Mutating a nanobody against ribosomal protein uS17

The starting design is a 126-residue nanobody (VHH) with no confidently predicted position on its target, the small ribosomal subunit protein uS17 from Leptospirillum. All structures and binding effects here are computed, so they are plausible estimates and not measurements.

Target sequence: MSNNPSEVTSSKKIATLQGIVVSNKMMKTVVVEVRRRVLHPLYHKVVSKRSRIKAHTEEQIDIGTEVQLMSTRPISKDKSFKVIKIVSKPKLAESNLGR

Starting nanobody: QVQLVESGGGLVQAGGSLRLSCAASGRTDSIVLMGWFRQAPGKEREIVGAIFSSGDDTYYADSVRGRVTISRDYAQNTVYLQMNSLKPEDTAVYYCAALVAVPNYSSPYDTYEYYWGQGTQVTVSS

Folding the sequences together gives this model.
Amino acid sequence: MSNNPSEVTSSKKIATLQGIVVSNKMMKTVVVEVRRRVLHPLYHKVVSKRSRIKAHTEEQIDIGTEVQLMSTRPISKDKSFKVIKIVSKPKLAESNLGR
Amino acid sequence: QVQLVESGGGLVQAGGSLRLSCAASGRTDSIVLMGWFRQAPGKEREIVGAIFSSGDDTYYADSVRGRVTISRDYAQNTVYLQMNSLKPEDTAVYYCAALVAVPNYSSPYDTYEYYWGQGTQVTVSS
């Protein structure tokens, strides 16, 4: 018997990140490099910051693959994300003339 | 906005060595990694190895482990692939690739885009 009332909030955001797999040498874990733009507090201009995040995955994912991550409860001390989607793999769909 | 020029391909006997070069030009400051991919007829493109812009981190596919080395000349924005102990199954078109971080104005997070060279044929005769 369920006693969970339906609870609707106007917005339910799940923190997601997008980045590139830079290491796949650990069991069920990839390291993903996430690059984001932030306003520098001293210079008041937009700069890029890079982070490397450990994420859980049940699939083997090749280096250079673009993935989407979702925040989870901590799986370990330094792993609180999981891979939820493979966004793209390296491919020649675009011209190989460097366009 | 990145242009890649490969060189060094050709015909080589099994057991031989070959060195590929890839010079990058244009807006190279956003490159996250440079690397080498190869595609044999009838097969999907596969990574051979890569070197990351932030340090000396390298990656090599299992199929070439112990037989290839990637190195970088930072002054010339050039990446090299040294291939040794070549086998007929290494025959393929080898593509230099650069992975570039691209601003996404709908998000605080960049997206990523690959740029490719034209490819260079490597043929290993038995």
């Amino acid at each position: 018997m369920s006693n969970n009332p339906s609870e609707v909030t106007s917005s339910k955001k799940i923190a997601t990140l997008q980045g590139i797999v830079v290491s796949n040498k650990m069991m069920k874990t990839v390291v993903v490099e996430v690059r984001r733009r932030v306003l520098h507090p001293l210079y008041h201009k937009v700069v890029s910051k890079r982070s490397r995040i450990k994420a859980h995955t049940e699939e083997q994912i090749d280096i250079g693959t673009e993935v989407q991550l979702m925040s989870t409860r901590p799986i370990s001390k330094d792993k609180s994300f999981k891979v939820i989607k493979i966004v793209s793999k390296p491919k020649l769909a675009e011209s190989n003339l460097g366009r | 906005q990145v242009q890649l020029v490969e060189s060094g391909g050709g015909l080589v006997q099994a057991g031989g060595s070959l060195r590929l070069s890839c010079a990058a030009s244009g807006r190279t400051d956003s490159i996250v990694l440079m690397g080498w991919f190869r595609q044999a007829p009838g097969k999907e493109r596969e990574i051979v190895g890569a070197i990351f812009s932030s340090g000396d981190d390298t990656y090599y596919a299992d199929s070439v482990r112990g037989r290839v080395t990637i190195s970088r000349d930072y002054a010339q924005n050039t990446v090299y692939l040294q291939m040794n102990s070549l086998k007929p199954e290494d025959t393929a078109v080898y593509y230099c690739a650069a992975l570039v971080a691209v601003p996404n104005y709908s998000s605080p997070y960049d997206t990523y885009e690959y740029y490719w060279g034209q490819g260079t044929q490597v043929t290993v005769s038995s």

Numbering runs sequentially along each chain, without an antibody scheme. Each round mutates the incumbent, the best nanobody so far, and is compared with it.

Round 1 changes Tyr105 to Gln, Tyr109 to Met, Thr111 to Pro and Tyr112 to Met, all in CDR3. Predicted affinity falls. Neither version docks reliably, so contacts cannot say why.

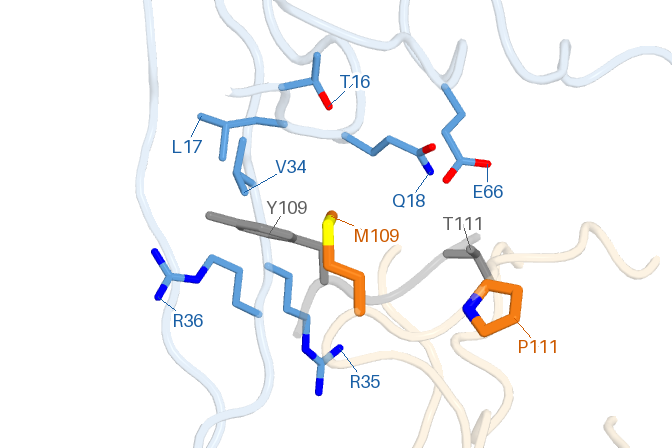
Tyr109 to Met and Thr111 to Pro near target Gln18, Arg35 and Glu66, with old side chains gray, new ones orange and target residues blue. Throughout, dashed lines are the polar contacts of just the one model drawn; the text counts only contacts that most of the models share.

Round 2 combines Asp29 to Leu in CDR1, Ser54 to Asp in CDR2, and Leu99 to His and Tyr112 to Asp in CDR3. Predicted affinity drops, and the placement stays uncertain.

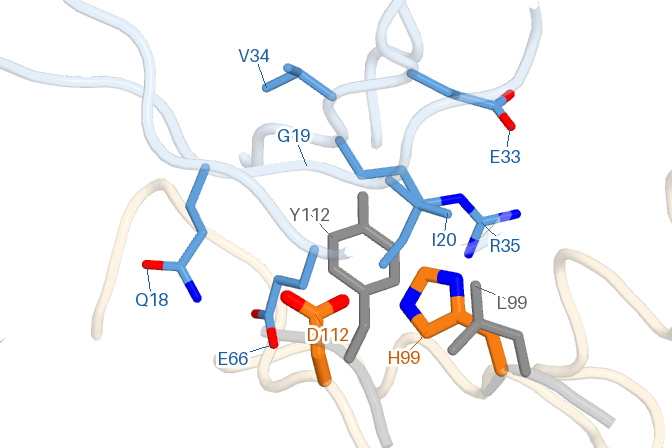
Tyr112 to Asp and Leu99 to His, with target Ile20, Arg35 and Glu66.

In round 3, Tyr59 to Val in CDR2 and Tyr109 to Thr lower predicted affinity. Both replace rings with small branched side chains, but there is no dependable interface to interpret.

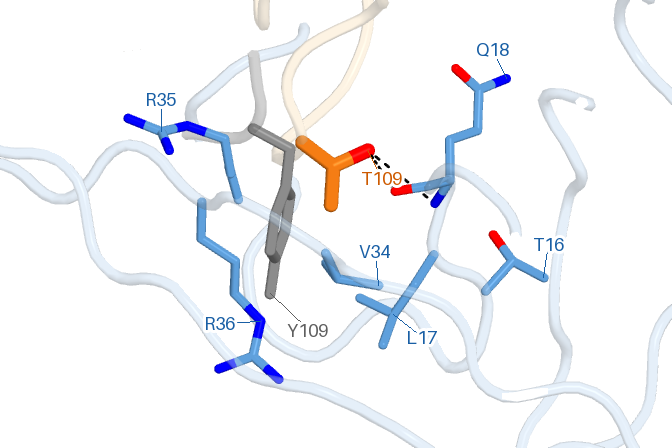
Tyr109 to Thr, with target Leu17, Val34 and Arg36.

Round 4 makes Tyr109 to Trp and Tyr115 to Leu in CDR3. Predicted affinity falls, with the binding position still unresolved.

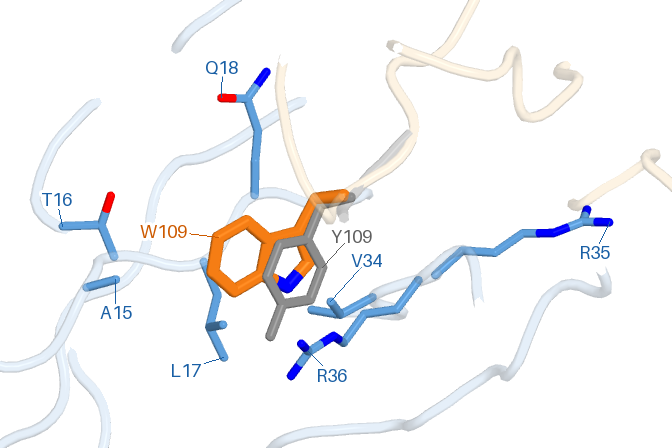
Tyr109 to Trp, with target Leu17, Gln18 and Arg36.

With Pro108 to Phe and Tyr114 to Phe in round 5, predicted affinity declines. These greasier CDR3 residues bring no trustworthy pose.

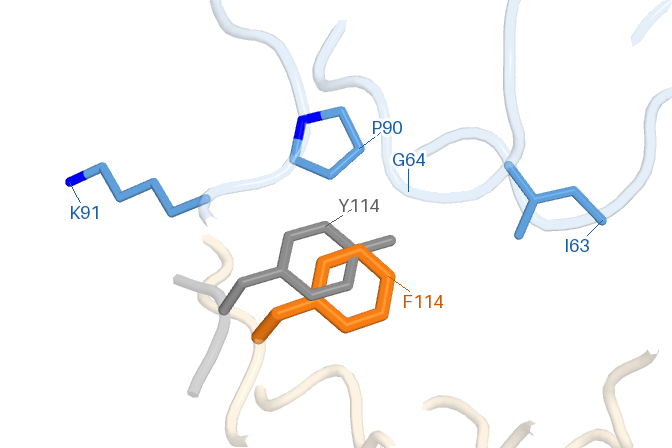
Tyr114 to Phe, with target Gly64, Pro90 and Lys91.

Round 6 changes Ser107 to Trp, Tyr109 to Ala and Tyr114 to Glu in CDR3. Predicted affinity falls and docking remains uncertain, leaving the starting design as incumbent.

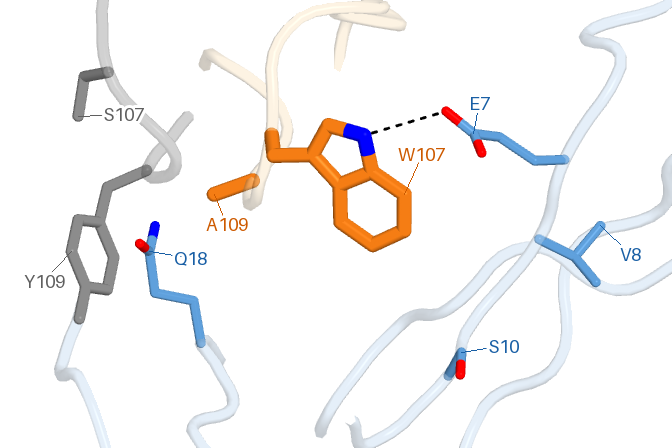
Tyr109 to Ala and Ser107 to Trp, with the old binder laid onto the new pose beside target Glu7, Val8 and Gln18.

Round 7 pairs Leu33 to Met in CDR1 with Leu99 to Ile. Predicted affinity rises, and both are kept. The nanobody now has a defined pose, with Ile99 against target Ile20 and Gly64, while Met33 makes no consistent contact. Isoleucine branches close to the backbone and may fit this nonpolar patch better, though the two mutations are not separated.

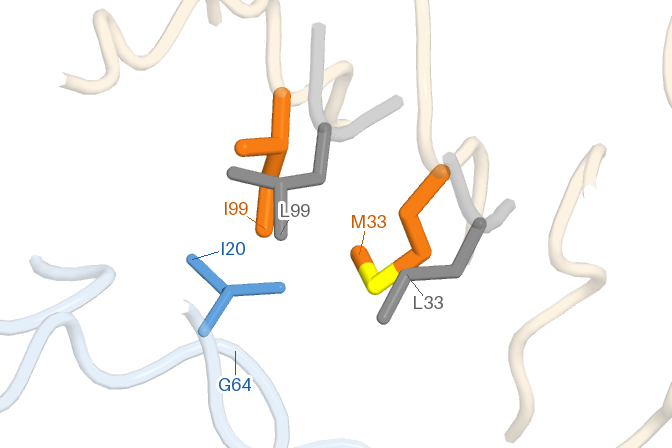
Leu99 to Ile and Leu33 to Met, with target Ile20 and Gly64.

Round 8 alters CDR3 with Ser106 to Asn, Pro108 to Ser, Thr111 to His and Tyr112 to Lys. Predicted affinity falls sharply. In the incumbent, Pro108 shares a backbone hydrogen bond with target Arg37, Thr111 hydrogen-bonds to target Glu66, and Tyr112 lies on target Gly19, Ile20 and Glu66. The variant has no reliable pose, perhaps because it gives up the proline's rigidity and the tyrosine's flat surface together.

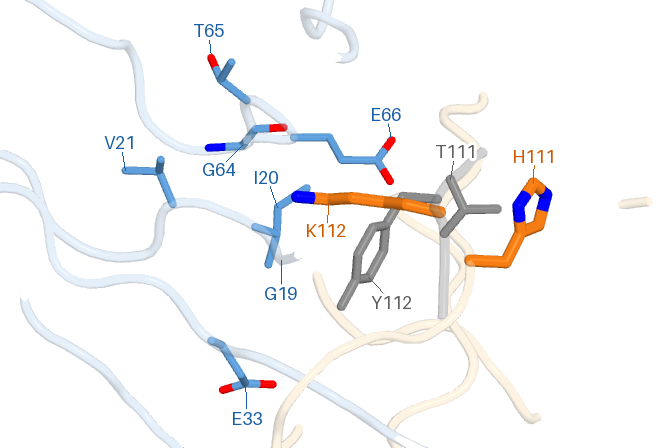
Tyr112 to Lys and Thr111 to His, with the variant laid onto the earlier design's pose beside target Gly19, Ile20 and Glu66.

In round 9, Ser30 to Glu in CDR1, Ser54 to Ala, Thr111 to Ile and Tyr112 to Asn reduce predicted affinity. Glu30 gains a salt bridge to target Arg35, and Asn112 hydrogen-bonds to target Glu66. However, removing the hydroxyls at 54 and 111 costs their hydrogen bonds to target Arg52 and Glu66, and nanobody Asp110 loses its backbone bond and packing with target Arg35. The losses apparently outweigh the gains.

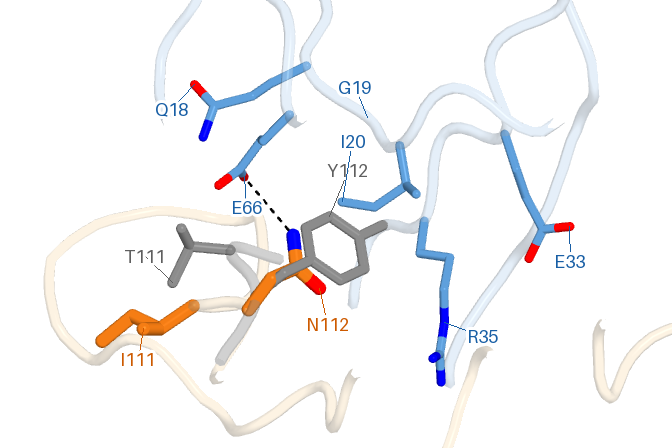
Tyr112 to Asn and Thr111 to Ile, with target Ile20, Arg35 and Glu66.

Round 10 brings Asp57 to Thr in CDR2, with Asn104 to Asp and Tyr114 to Trp in CDR3. Predicted affinity falls. The salt bridge from 57 to target Arg52 becomes a hydrogen bond, and Trp114 touches target Gly64 and Pro90 without the tyrosine's hydrogen bond to the Gly64 backbone. New backbone bonds to target Arg37 do not seem to compensate, and Asp110 again loosens its hold on target Arg35.

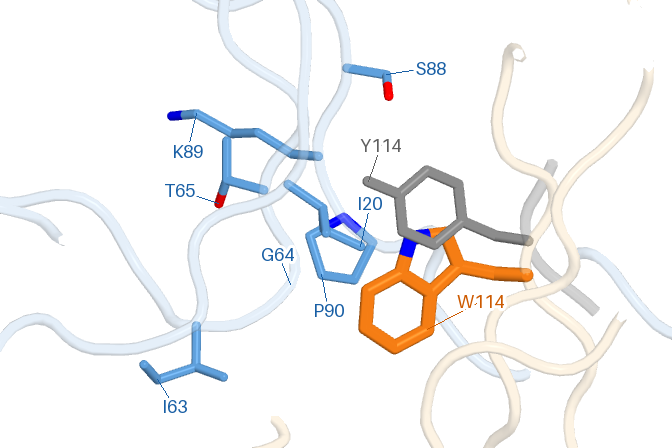
Tyr114 to Trp, with target Gly64, Lys89 and Pro90.

Round 11 makes Ser54 to Trp, Asp57 to Tyr and Tyr114 to Asp. Predicted affinity drops steeply, and the pose is no longer dependable. Bulky rings replace two small polar partners of target Arg52, which may crowd that site, while 114 loses the ring that rested on target Lys89 and Pro90.

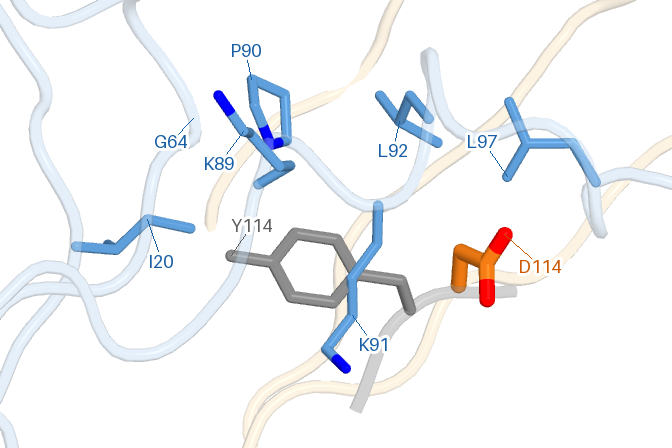
Tyr114 to Asp, with target Gly64, Lys89 and Pro90.

Round 12 returns Ile99 to Leu and adds Ala101 to Val and Tyr114 to Trp. Predicted affinity is lower. Leu99 reaches target Ile20 but not Gly64, consistent with isoleucine fitting better, and Val101 touches target Arg35 just as alanine did. Trp114 again lacks the bond to target Gly64, and Asp110 again loses its backbone bond to target Arg35. The round 7 design remains the incumbent.

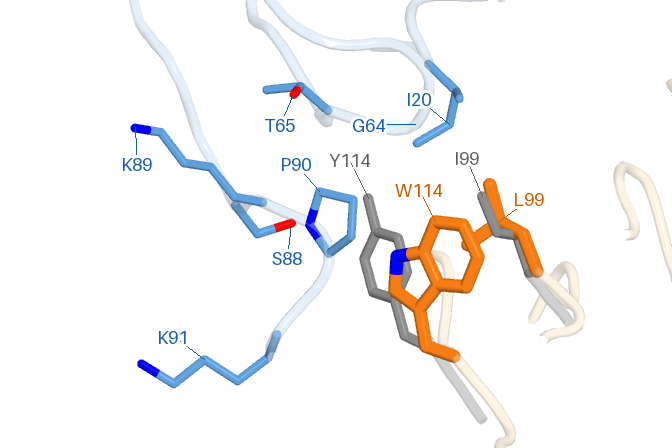
Tyr114 to Trp and Ile99 to Leu, with target Ile20, Gly64 and Pro90.

In round 13, Phe52 to Ile in CDR2, with Ser106 to Asp and Asp110 to Tyr in CDR3, raises predicted affinity, and all are carried forward. Tyr110 gives up salt bridges to target Arg35 and Arg37 but keeps the backbone bond and spreads across target Arg35, Arg36, Arg37 and Ser48. A ring can lie along arginine side chains, which may be worth more than exposed charge pairs. Ile52 touches target Val22 but leaves Ile63, and nanobody Met33 now reaches both. Asp106 makes no lasting contact.

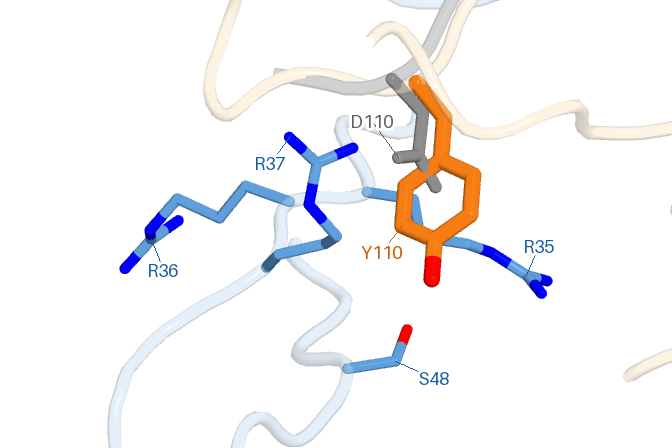
Asp110 to Tyr, with target Arg35, Arg36, Arg37 and Ser48.

Round 14 combines Gly55 to Asp in CDR2 with Ser107 to Trp, Tyr109 to Ala and Tyr114 to Glu. Predicted affinity rises, giving a new incumbent. The pose shifts, and Asp55 takes over from Asp57 as the salt-bridge partner of target Arg52. Trp107 covers target Arg37, Val38 and Val46, while Ala109 trades the tyrosine's packing for a backbone bond to target Arg37. Glu114 exchanges hydrogen bonds to target Gly64, Glu66 and Ser88 for bonds to the backbone of Lys91 and Leu92. The same CDR3 mutations lost in round 6, so their value probably depends on Asp55 or the changes kept since.

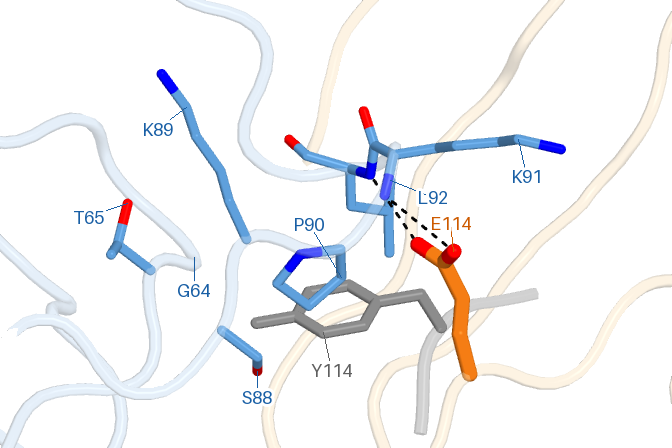
Tyr114 to Glu, with target Gly64, Pro90, Lys91 and Leu92.

Round 15 changes Asp57 to Thr, along with Val100 to Ala and Glu113 to Ser in CDR3. Predicted affinity climbs, and the set is kept. Position 57 swaps a salt bridge with target Lys25 for packing against target Arg99, while 100 and 113 have no stable contacts before or after. The contacts do not clearly explain the gain. Thr57 may be easier to accept than in round 10 because Asp55 now pairs with target Arg52.

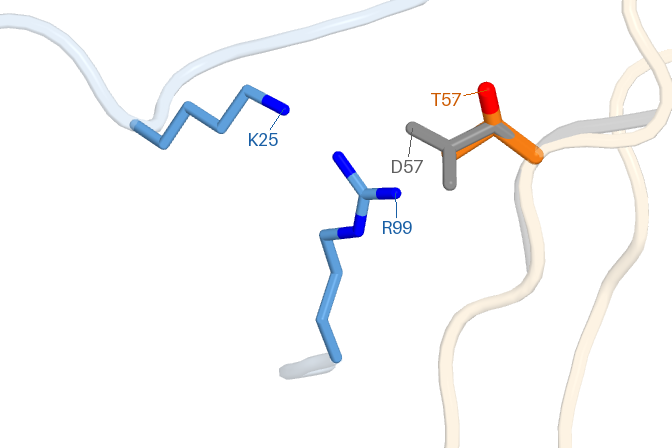
Asp57 to Thr, with target Lys25 and Arg99.

With Ser30 to Glu, Asp55 to Glu and Tyr110 to Gly in round 16, predicted affinity falls far below the incumbent's. Glu55 preserves the salt bridge to target Arg52, and Glu30 only grazes the target. Gly110 loses the tyrosine's packing on target Arg35 to Arg37 and its hydrogen bond to Ser48, and nanobody Trp107 loses its packing too. The missing ring is the likeliest cause, though it is not tested alone.

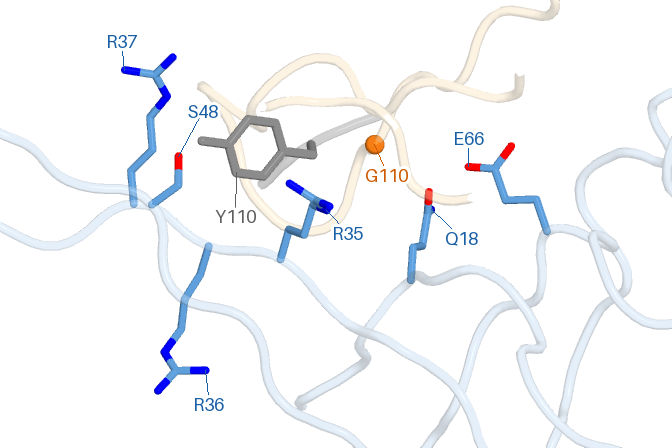
Tyr110 to Gly, with target Arg35, Arg36, Arg37 and Ser48.

The round 15 design is the best overall, with a confidently modelled interface and predicted affinity far above the start.

Final nanobody: QVQLVESGGGLVQAGGSLRLSCAASGRTDSIVMMGWFRQAPGKEREIVGAIISSDDTTYYADSVRGRVTISRDYAQNTVYLQMNSLKPEDTAVYYCAAIAAVPNYDWPAYTYSEYWGQGTQVTVSS

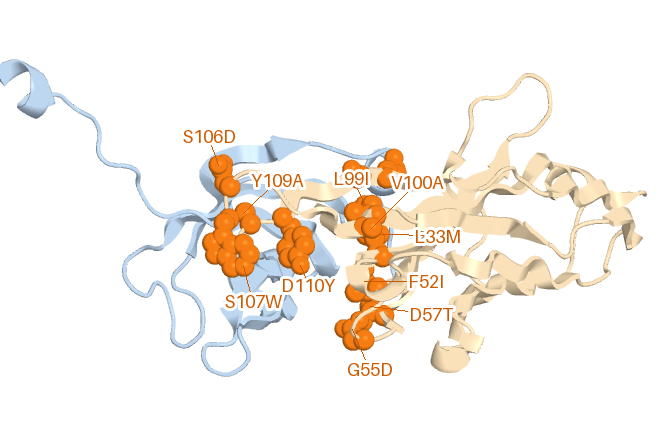
The final complex, with the target pale blue, the nanobody pale orange and side chains that differ from the start as orange spheres.

Although no mutation is tested singly, the predictions favor aromatic cover for the target's arginine-rich strand, with Tyr110 over Arg35 to Arg37 and Trp107 over Arg37, Val38 and Val46. Nanobody Pro108 and a small Ala109 add backbone bonds there. The target surface around Ile20, Val22, Ile63, Gly64 and Leu92 suits the nanobody's hydrophobic Met33, Ile52 and Ile99, with the ring of Tyr112 alongside. Target Arg52 suits small polar partners, Ser54 and acidic Asp55, and the backbone of target Lys91 and Leu92 suits the acceptor Glu114. In the final model, nanobody Phe37, Ile47, Tyr59 and Trp116 extend the packing along the target's C-terminal stretch.

The predictions argue against stripping the ring from 110 or 112, replacing Ser54, or crowding target Arg52 with aromatics. They also caution against relying on charge alone, since an added salt bridge to this basic target does not ensure higher predicted affinity.